Scientist: The binder covers a largely helical surface of OrgA, the oxygen-regulated invasion protein from Pseudomonas, where a hydrophobic patch lies among charged residues and loops.

The target sequence is: MMDFAPRLRHIMFDPLAYLHPSRLSRTINLSSARQRSALNGIFLDALPNAMPATPEVDSVYAHWVRYWHRLPHIALALGAQQLRQYLAQGGTWLCLPEQAQAFAAYKLREAREEEKTSLVSVAQVQACGLSALLAWREWVPEALVARLPLLFPEKIVELQGTQPIPSADLLIFKLALQNDQNYSHSR

The starting minibinder, 87 residues long, is: HEEEEEEAEEERERLADQIEVLNALFKDYAKNDDDDDDDNGFQLKTLKKLAKFLKKRIDKFLADDDDDELEKKFEDFESKIEEFADR

Predicted structure:
Amino acid sequence: MMDFAPRLRHIMFDPLAYLHPSRLSRTINLSSARQRSALNGIFLDALPNAMPATPEVDSVYAHWVRYWHRLPHIALALGAQQLRQYLAQGGTWLCLPEQAQAFAAYKLREAREEEKTSLVSVAQVQACGLSALLAWREWVPEALVARLPLLFPEKIVELQGTQPIPSADLLIFKLALQNDQNYSHSR
Amino acid sequence: HEEEEEEAEEERERLADQIEVLNALFKDYAKNDDDDDDDNGFQLKTLKKLAKFLKKRIDKFLADDDDDELEKKFEDFESKIEEFADR
């Protein structure tokens, strides 16, 4: 039986633990518990803080809680699968991690059509994947949805703001999750 | 009544600690800025965003509790950030 309470508390009350390092690289050097708590407090003051209910087992919400720190990698895989037709050109394929390359090969849904330019960057791939995660915003508590962007570089969040949010697709999400698990254990 | 004064004092202390941590982060950022390229722009942007969040809380606190010292402390910090950005 999975106990979600410690993981959920971690996500809710310790955003510094998962804040993407590109946002504040010097936060790693805060050794004082008082300073760290003060900084966390600034983030928490800007976030929804009502403690959400414990997730139902096997829900998308449960998967966000269980795999919180993996969501940026899952986003890369989701984006790579959607944008797969544009990855071979321009070298973006070579810049993707193996798990995202593998998931891009899945034939699950029509590939997303981009504008006339056929080149997409790794950042655009991850931003597309973040939009795919946000497709679940109505099924995951607001408190977690508001915290999700903190896992990503600000550049990715800005790019995601210009992206459409696709329909939520449970099969694709669960396959991306399973694919990520296969590659996170390979070493 | 006494609980309300305790809560206000705790909030004042919390806000002062938050100003101090932003000061510490800015000092550390300023010491290491000369070695890196444009990636430091995102870190300064983050510090400015955190200061903006904190200012909102400070303004809300000051609306109910006059505190010239807290206000000055934050204004001094903001001035340092703006002066640094100008070079």

How do they fit together?

Colleague: All structures and binding effects here are computed, and no binder has been made or tested. The binder's first helix lies along the target's Ala38, Leu39 and Ile42. Its second runs from the target's Glu154 past the Leu24 loop to Phe43 and Ala46. Each mutant is compared with the parent, the best design so far.

Scientist: After mutating the binder's aspartate 17 to tryptophan and lysine 45 to aspartate, does binding go down?

Colleague: Yes, predicted binding falls sharply. In the parent, Asp17 forms a salt bridge with the target's Arg34, and Lys45 with its Glu154 and Glu158. The mutant has no reliable placement. Removing one charge and reversing the other probably spoils both pairings, though their effects can't be separated.

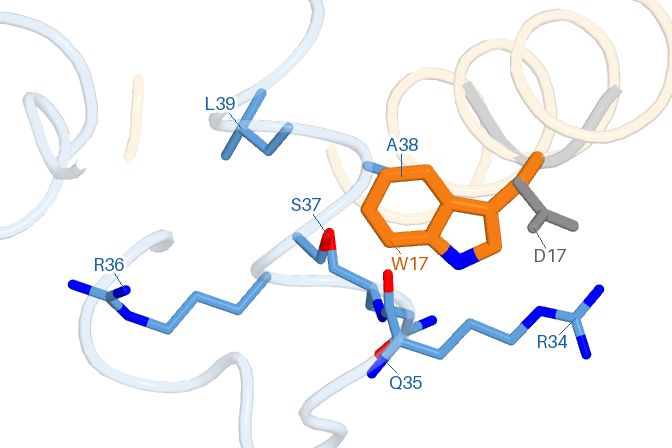
Aspartate 17 to tryptophan, laid onto the parent's pose near target Arg34, with the old side chain gray, the new one orange and target residues blue. These views use one predicted model apiece and draw its polar contacts as dashes; a bond that most other predictions lack is treated as absent in the text.

Scientist: I'm considering leucine 47 to methionine with leucine 50 to alanine. Better or worse than the parent?

Colleague: Much worse, as modelled. Leu47 rests on the target's Leu24, and Leu50 on its Ile42 and Phe43. Met47 finds no stable contact and Ala50 only grazes Ile42. The binder shifts, losing the salt bridge from its Arg14 to the target's Asp45. New contacts elsewhere apparently can't replace the hydrophobic packing.

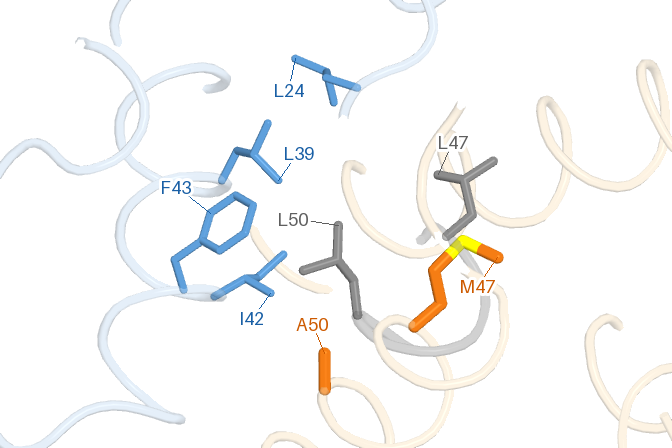
Leucine 47 to methionine and leucine 50 to alanine, with target Leu24, Ile42 and Phe43.

Scientist: I worry that glutamine 18 to tyrosine with threonine 46 to serine might wreck binding. Should I?

Colleague: Yes, binding is predicted to worsen greatly. Gln18 lies against the target's Ala38 and Ile42 and hydrogen-bonds to the Ala38 backbone. Thr46 bonds to the target's Arg23 backbone and touches its Leu24. The mutant's position is uncertain; either the added ring or the lost methyl group could disturb the fit.

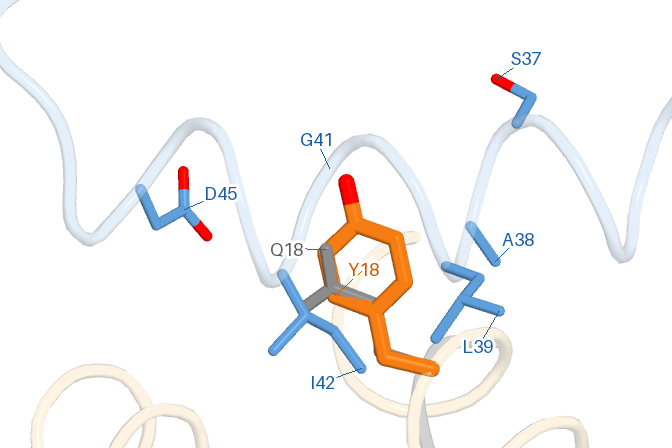
Glutamine 18 to tyrosine, laid onto the parent's pose beside target Ala38 and Ile42.

Scientist: Is binding worse or better with leucine 25 to phenylalanine?

Colleague: Worse, in the prediction. Leu25 sits on the target's Leu39, whereas Phe25 meets the target's Leu24, Ser25 and Ile28. Despite some gains elsewhere, the binder's Lys45 loses target Glu154, and its Leu47 loses target Leu24. The ring may not fit where leucine does.

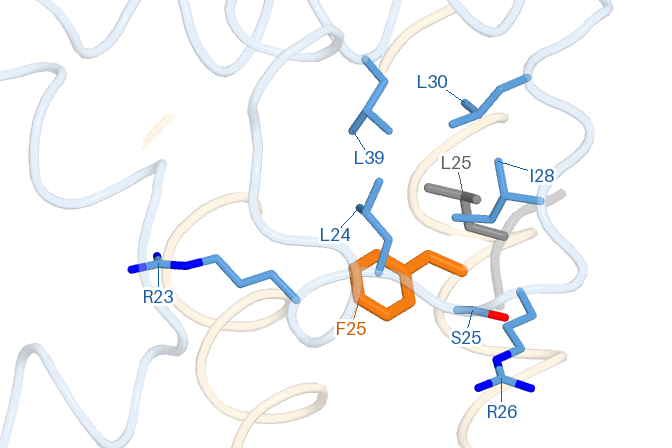
Leucine 25 to phenylalanine, with target Leu24, Ser25, Ile28 and Leu39.

Scientist: Does binding drop after arginine 14 to lysine and glutamine 18 to leucine?

Colleague: Yes, the computed drop is large, and no dependable pose emerges. Lysine keeps the charge that pairs Arg14 with the target's Asp45, but has less reach. Leucine lacks the amide that Gln18 offers the target's Ala38 backbone. Either could matter.

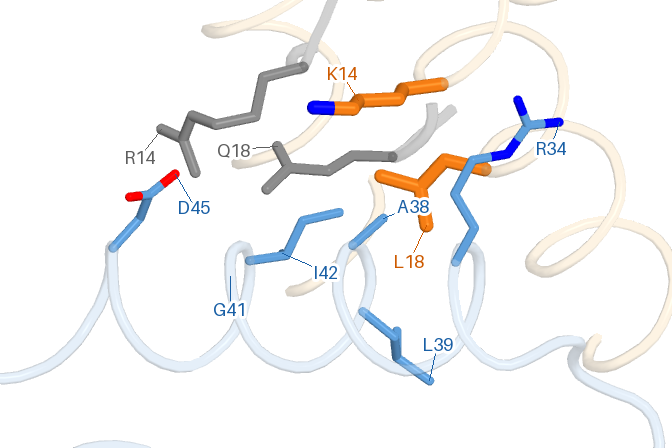
Arginine 14 to lysine and glutamine 18 to leucine, with target Ala38, Ile42 and Asp45.

Scientist: If I order glutamine 43 to proline, should I expect better or worse binding?

Colleague: Expect much worse. Gln43 hydrogen-bonds to the target's Ser25, while Pro43 holds no lasting contact. The binder moves, and its Thr46 and Leu47 come off the target's Leu24. Proline has no backbone amide hydrogen, so it may also distort the second helix.

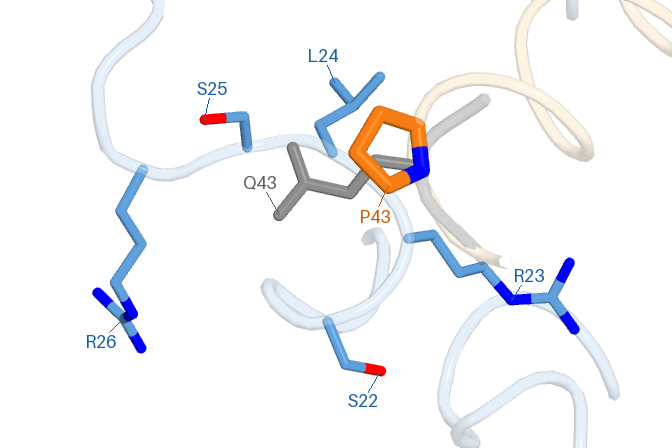
Glutamine 43 to proline, beside target Arg23, Leu24 and Ser25.

Scientist: Should I be nervous about glutamine 18 to phenylalanine with lysine 45 to arginine?

Colleague: Yes, predicted binding is far weaker, and the complex can't be placed with confidence. Arginine preserves the charge facing the target's Glu154 and Glu158, while phenylalanine puts a nonpolar ring where Gln18 meets the target's Ala38 backbone. I suspect the ring, but this pair doesn't isolate it.

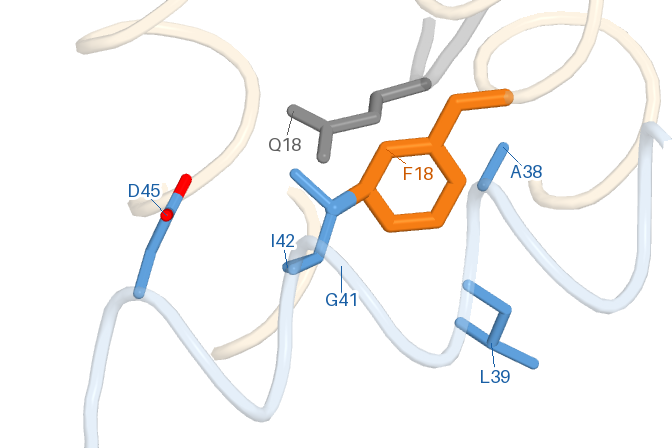
Glutamine 18 to phenylalanine, near target Ala38 and Ile42.

Scientist: And glutamine 18 to valine alone, worse or better?

Colleague: Far worse by prediction, again without a trustworthy pose. So changing this position is enough by itself. Tyrosine, leucine, phenylalanine and valine all lack glutamine's slender shape and polar amide, which may be what suits the space beside the target's Ala38 and Ile42.

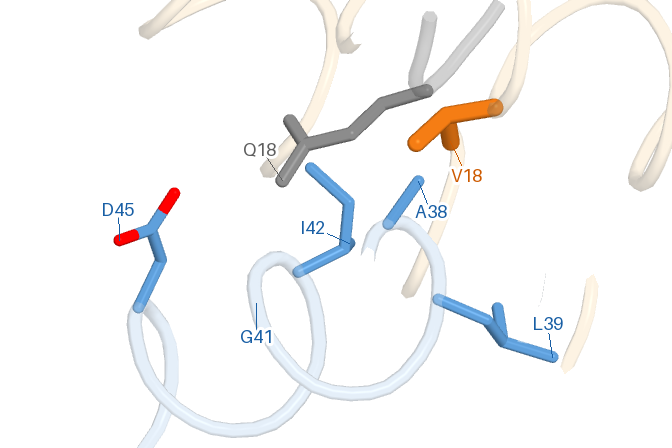
Glutamine 18 to valine, with target Ala38, Gly41 and Ile42.

Scientist: After asparagine 32 to glutamate, does binding go down?

Colleague: No, it is predicted to stay about level. Asn32 only brushes the target's Arg26, and Glu32 its Thr27, so the position seems peripheral. Some contacts shift, and the binder's Gln18 loses its backbone hydrogen bond, suggesting that this bond isn't the whole reason glutamine suits that site. The parent stays.

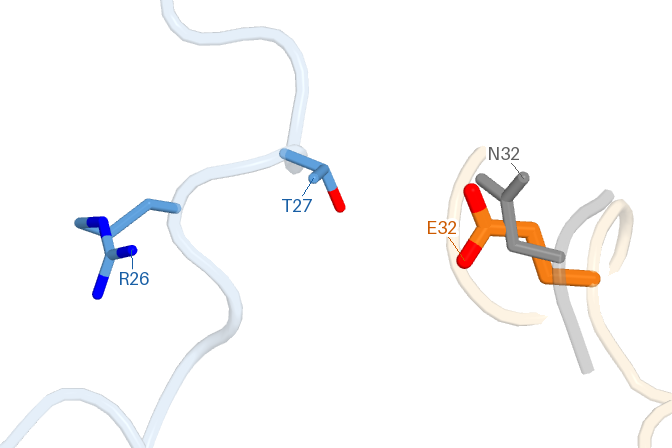
Asparagine 32 to glutamate, near target Arg26 and Thr27.

Scientist: I'm weighing aspartate 17 to asparagine with lysine 49 to arginine. How does that compare with the parent?

Colleague: Modelled binding drops a long way. Asn17 still touches the target's Arg34 but has no charge for the salt bridge. Arg49 keeps lysine's pairing with the target's Glu154, yet comes close to the target's positive Arg23. Lost attraction and added repulsion may both contribute.

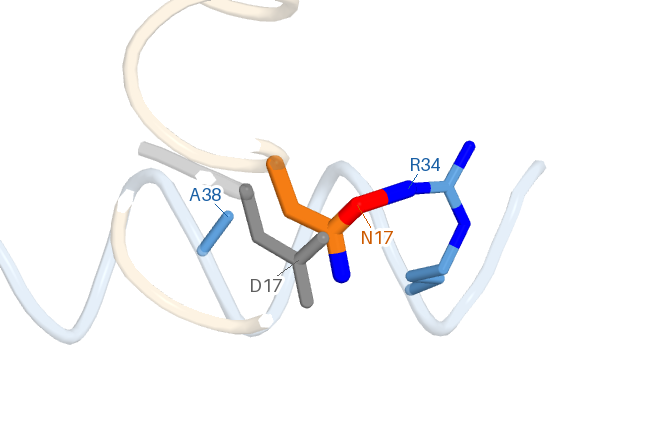
Aspartate 17 to asparagine, with target Arg34 and Ala38.

Scientist: Is there reason to worry about asparagine 32 to proline with glutamine 43 to methionine?

Colleague: Yes, binding is expected to weaken. Pro32 gives up a faint contact, and Met43 lies against the target's Leu24 and Ser25 without glutamine's hydrogen bond. Both replacements at position 43 lose that bond, which suggests it is useful, although Pro32 could also strain the first helix.

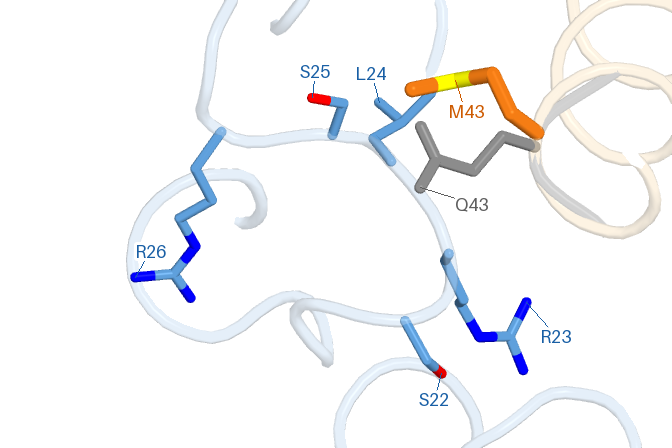
Glutamine 43 to methionine, beside target Leu24 and Ser25.

Scientist: Is binding worse or better with valine 21 to leucine?

Colleague: Much worse, computationally. Val21 nestles among the target's Gln35, Ala38 and Leu39, and with leucine there is no convincing pose. Both are hydrophobic, so the likely trouble is size and shape in a snug site.

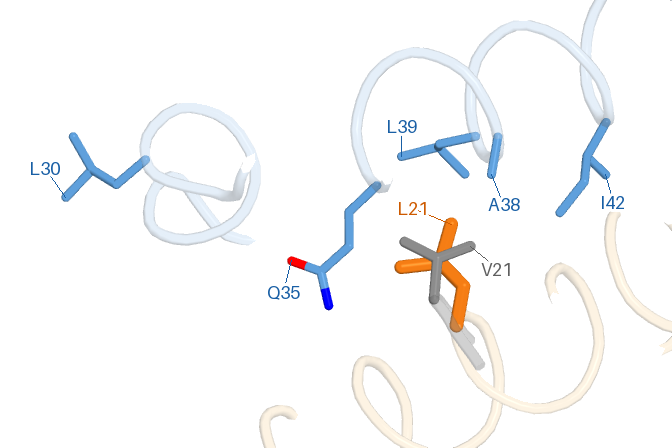
Valine 21 to leucine, with target Gln35, Ala38 and Leu39.

Scientist: Does leucine 25 to arginine lower binding?

Colleague: Yes, steeply in the prediction, and the binder's placement becomes unreliable. A long, charged side chain replaces the leucine resting on the target's Leu39. Taken with the phenylalanine mutant, this suggests the spot prefers a compact aliphatic group.

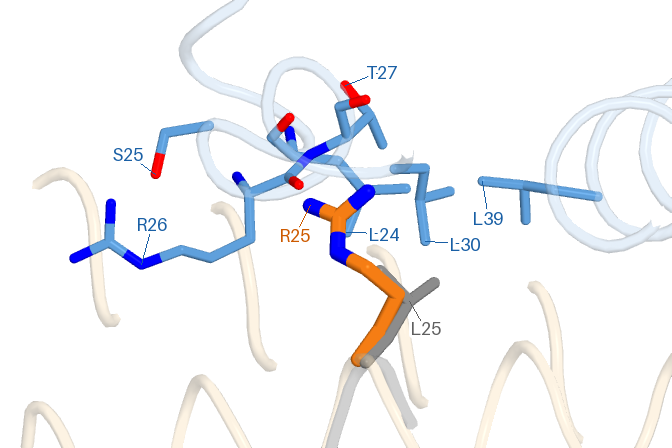
Leucine 25 to arginine, laid onto the parent's pose near target Leu30 and Leu39.

Scientist: Suppose I order phenylalanine 42 to tyrosine. Does it bind better or worse than the parent?

Colleague: Better; predicted binding improves. Tyr42 keeps the ring against the target's Glu154 and Lys155 and adds a hydrogen bond to its Glu158. The hydroxyl probably helps by reaching a carboxylate without sacrificing packing. This mutant becomes the parent.

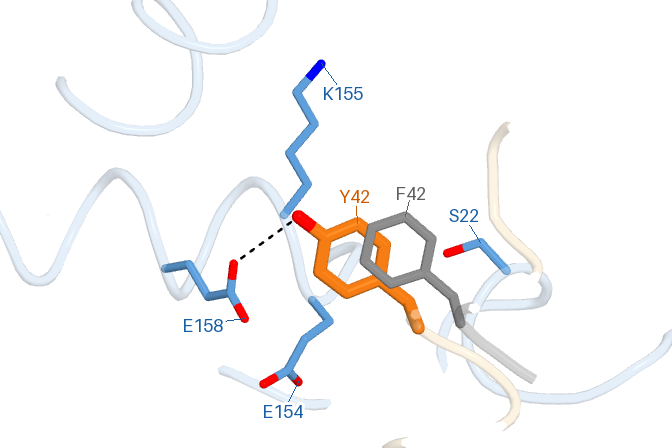
Phenylalanine 42 to tyrosine, with target Glu154, Lys155 and Glu158.

Scientist: Might asparagine 32 to histidine with aspartate 38 to glutamate spoil that binding?

Colleague: No, they are predicted to enhance it. Asn32 skims the target's Ser25 and Thr27 in this parent, and His32 makes no consistent contact. Asp38 has no regular partner, but the longer Glu38 forms a salt bridge with the target's Lys155. That bridge is a plausible explanation, though neither mutation appears alone. Both join Tyr42 in the new parent.

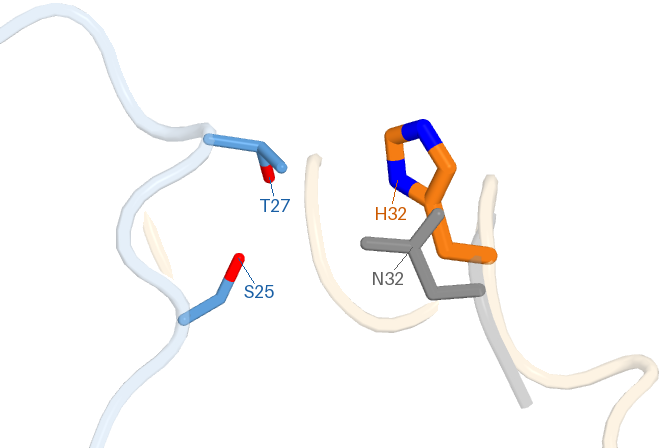
Asparagine 32 to histidine, near target Ser25 and Thr27.

Scientist: Worse or better with leucine 22 to asparagine?

Colleague: Far worse, as computed, with no well-defined pose. Leu22 covers the target's Ile42. A shorter, polar side chain probably makes a poor partner for that hydrophobic surface.

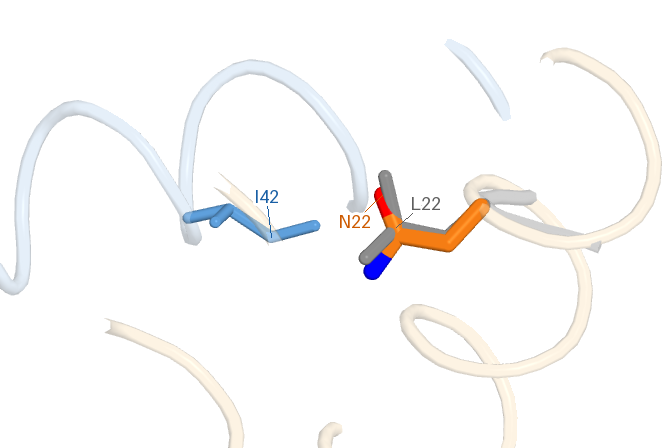
Leucine 22 to asparagine, laid onto the parent's pose beside target Ile42.

Scientist: After leucine 50 to phenylalanine and phenylalanine 53 to methionine, does binding fall?

Colleague: Yes, predicted binding falls heavily. Position 50 still meets the target's Ile42 and Phe43, and position 53 its Ala46, so those contacts don't explain it. However, the binder's Thr46 loses its hold on the target's Arg23 and Leu24. The altered shapes may nudge the helix off that loop.

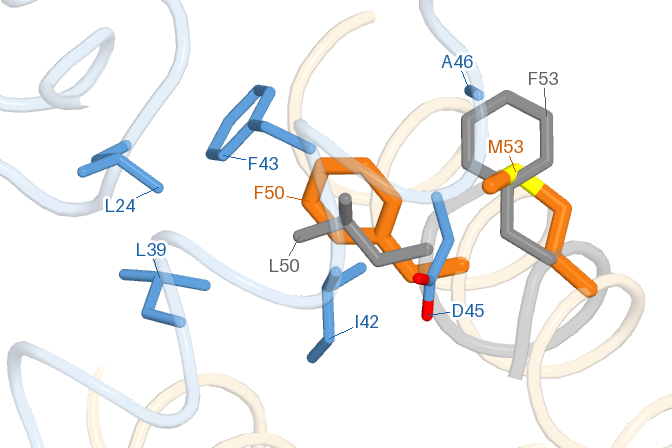
Leucine 50 to phenylalanine and phenylalanine 53 to methionine, with target Ile42, Phe43 and Ala46.

Scientist: Which design comes out best overall?

Colleague: The one carrying asparagine 32 to histidine, aspartate 38 to glutamate and phenylalanine 42 to tyrosine. It is predicted to bind better than the start, with a confidently modelled interface.

Its sequence is: HEEEEEEAEEERERLADQIEVLNALFKDYAKHDDDDDEDNGYQLKTLKKLAKFLKKRIDKFLADDDDDELEKKFEDFESKIEEFADR

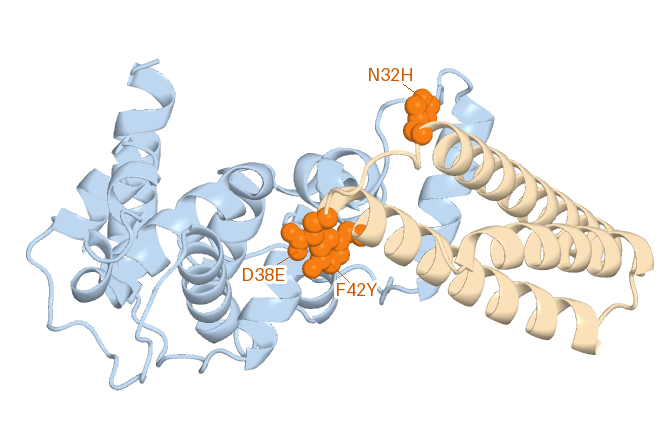
The whole final complex, with the target pale blue, the binder pale orange and the side chains that differ from the start as orange spheres.

Scientist: So what does this target want from a binder?

Colleague: The predictions favor a closely fitted center: binder Val21 and Leu25 on target Leu39, Leu22 and Leu50 on target Ile42, and Gln18 beside target Ala38. They also favor keeping binder Gln43, Thr46 and Leu47 against the target's Leu24 loop, and Phe53 on its Ala46.

Around that center, they favor complementary charges: binder Asp17 for target Arg34, Arg14 and Arg57 for target Asp45, and Lys45 and Lys49 for target Glu154, though much of this evidence comes from paired mutations. The gains appear along the target's Glu154 to Glu158 stretch, with a hydroxyl-bearing ring at binder position 42 and probably a longer acid at 38. Position 32 seems more forgiving.

They argue against extra bulk at binder positions 21 and 25, polar or charged replacements for Leu22 and Leu25, hydrophobic replacements for Gln18, and proline at 43.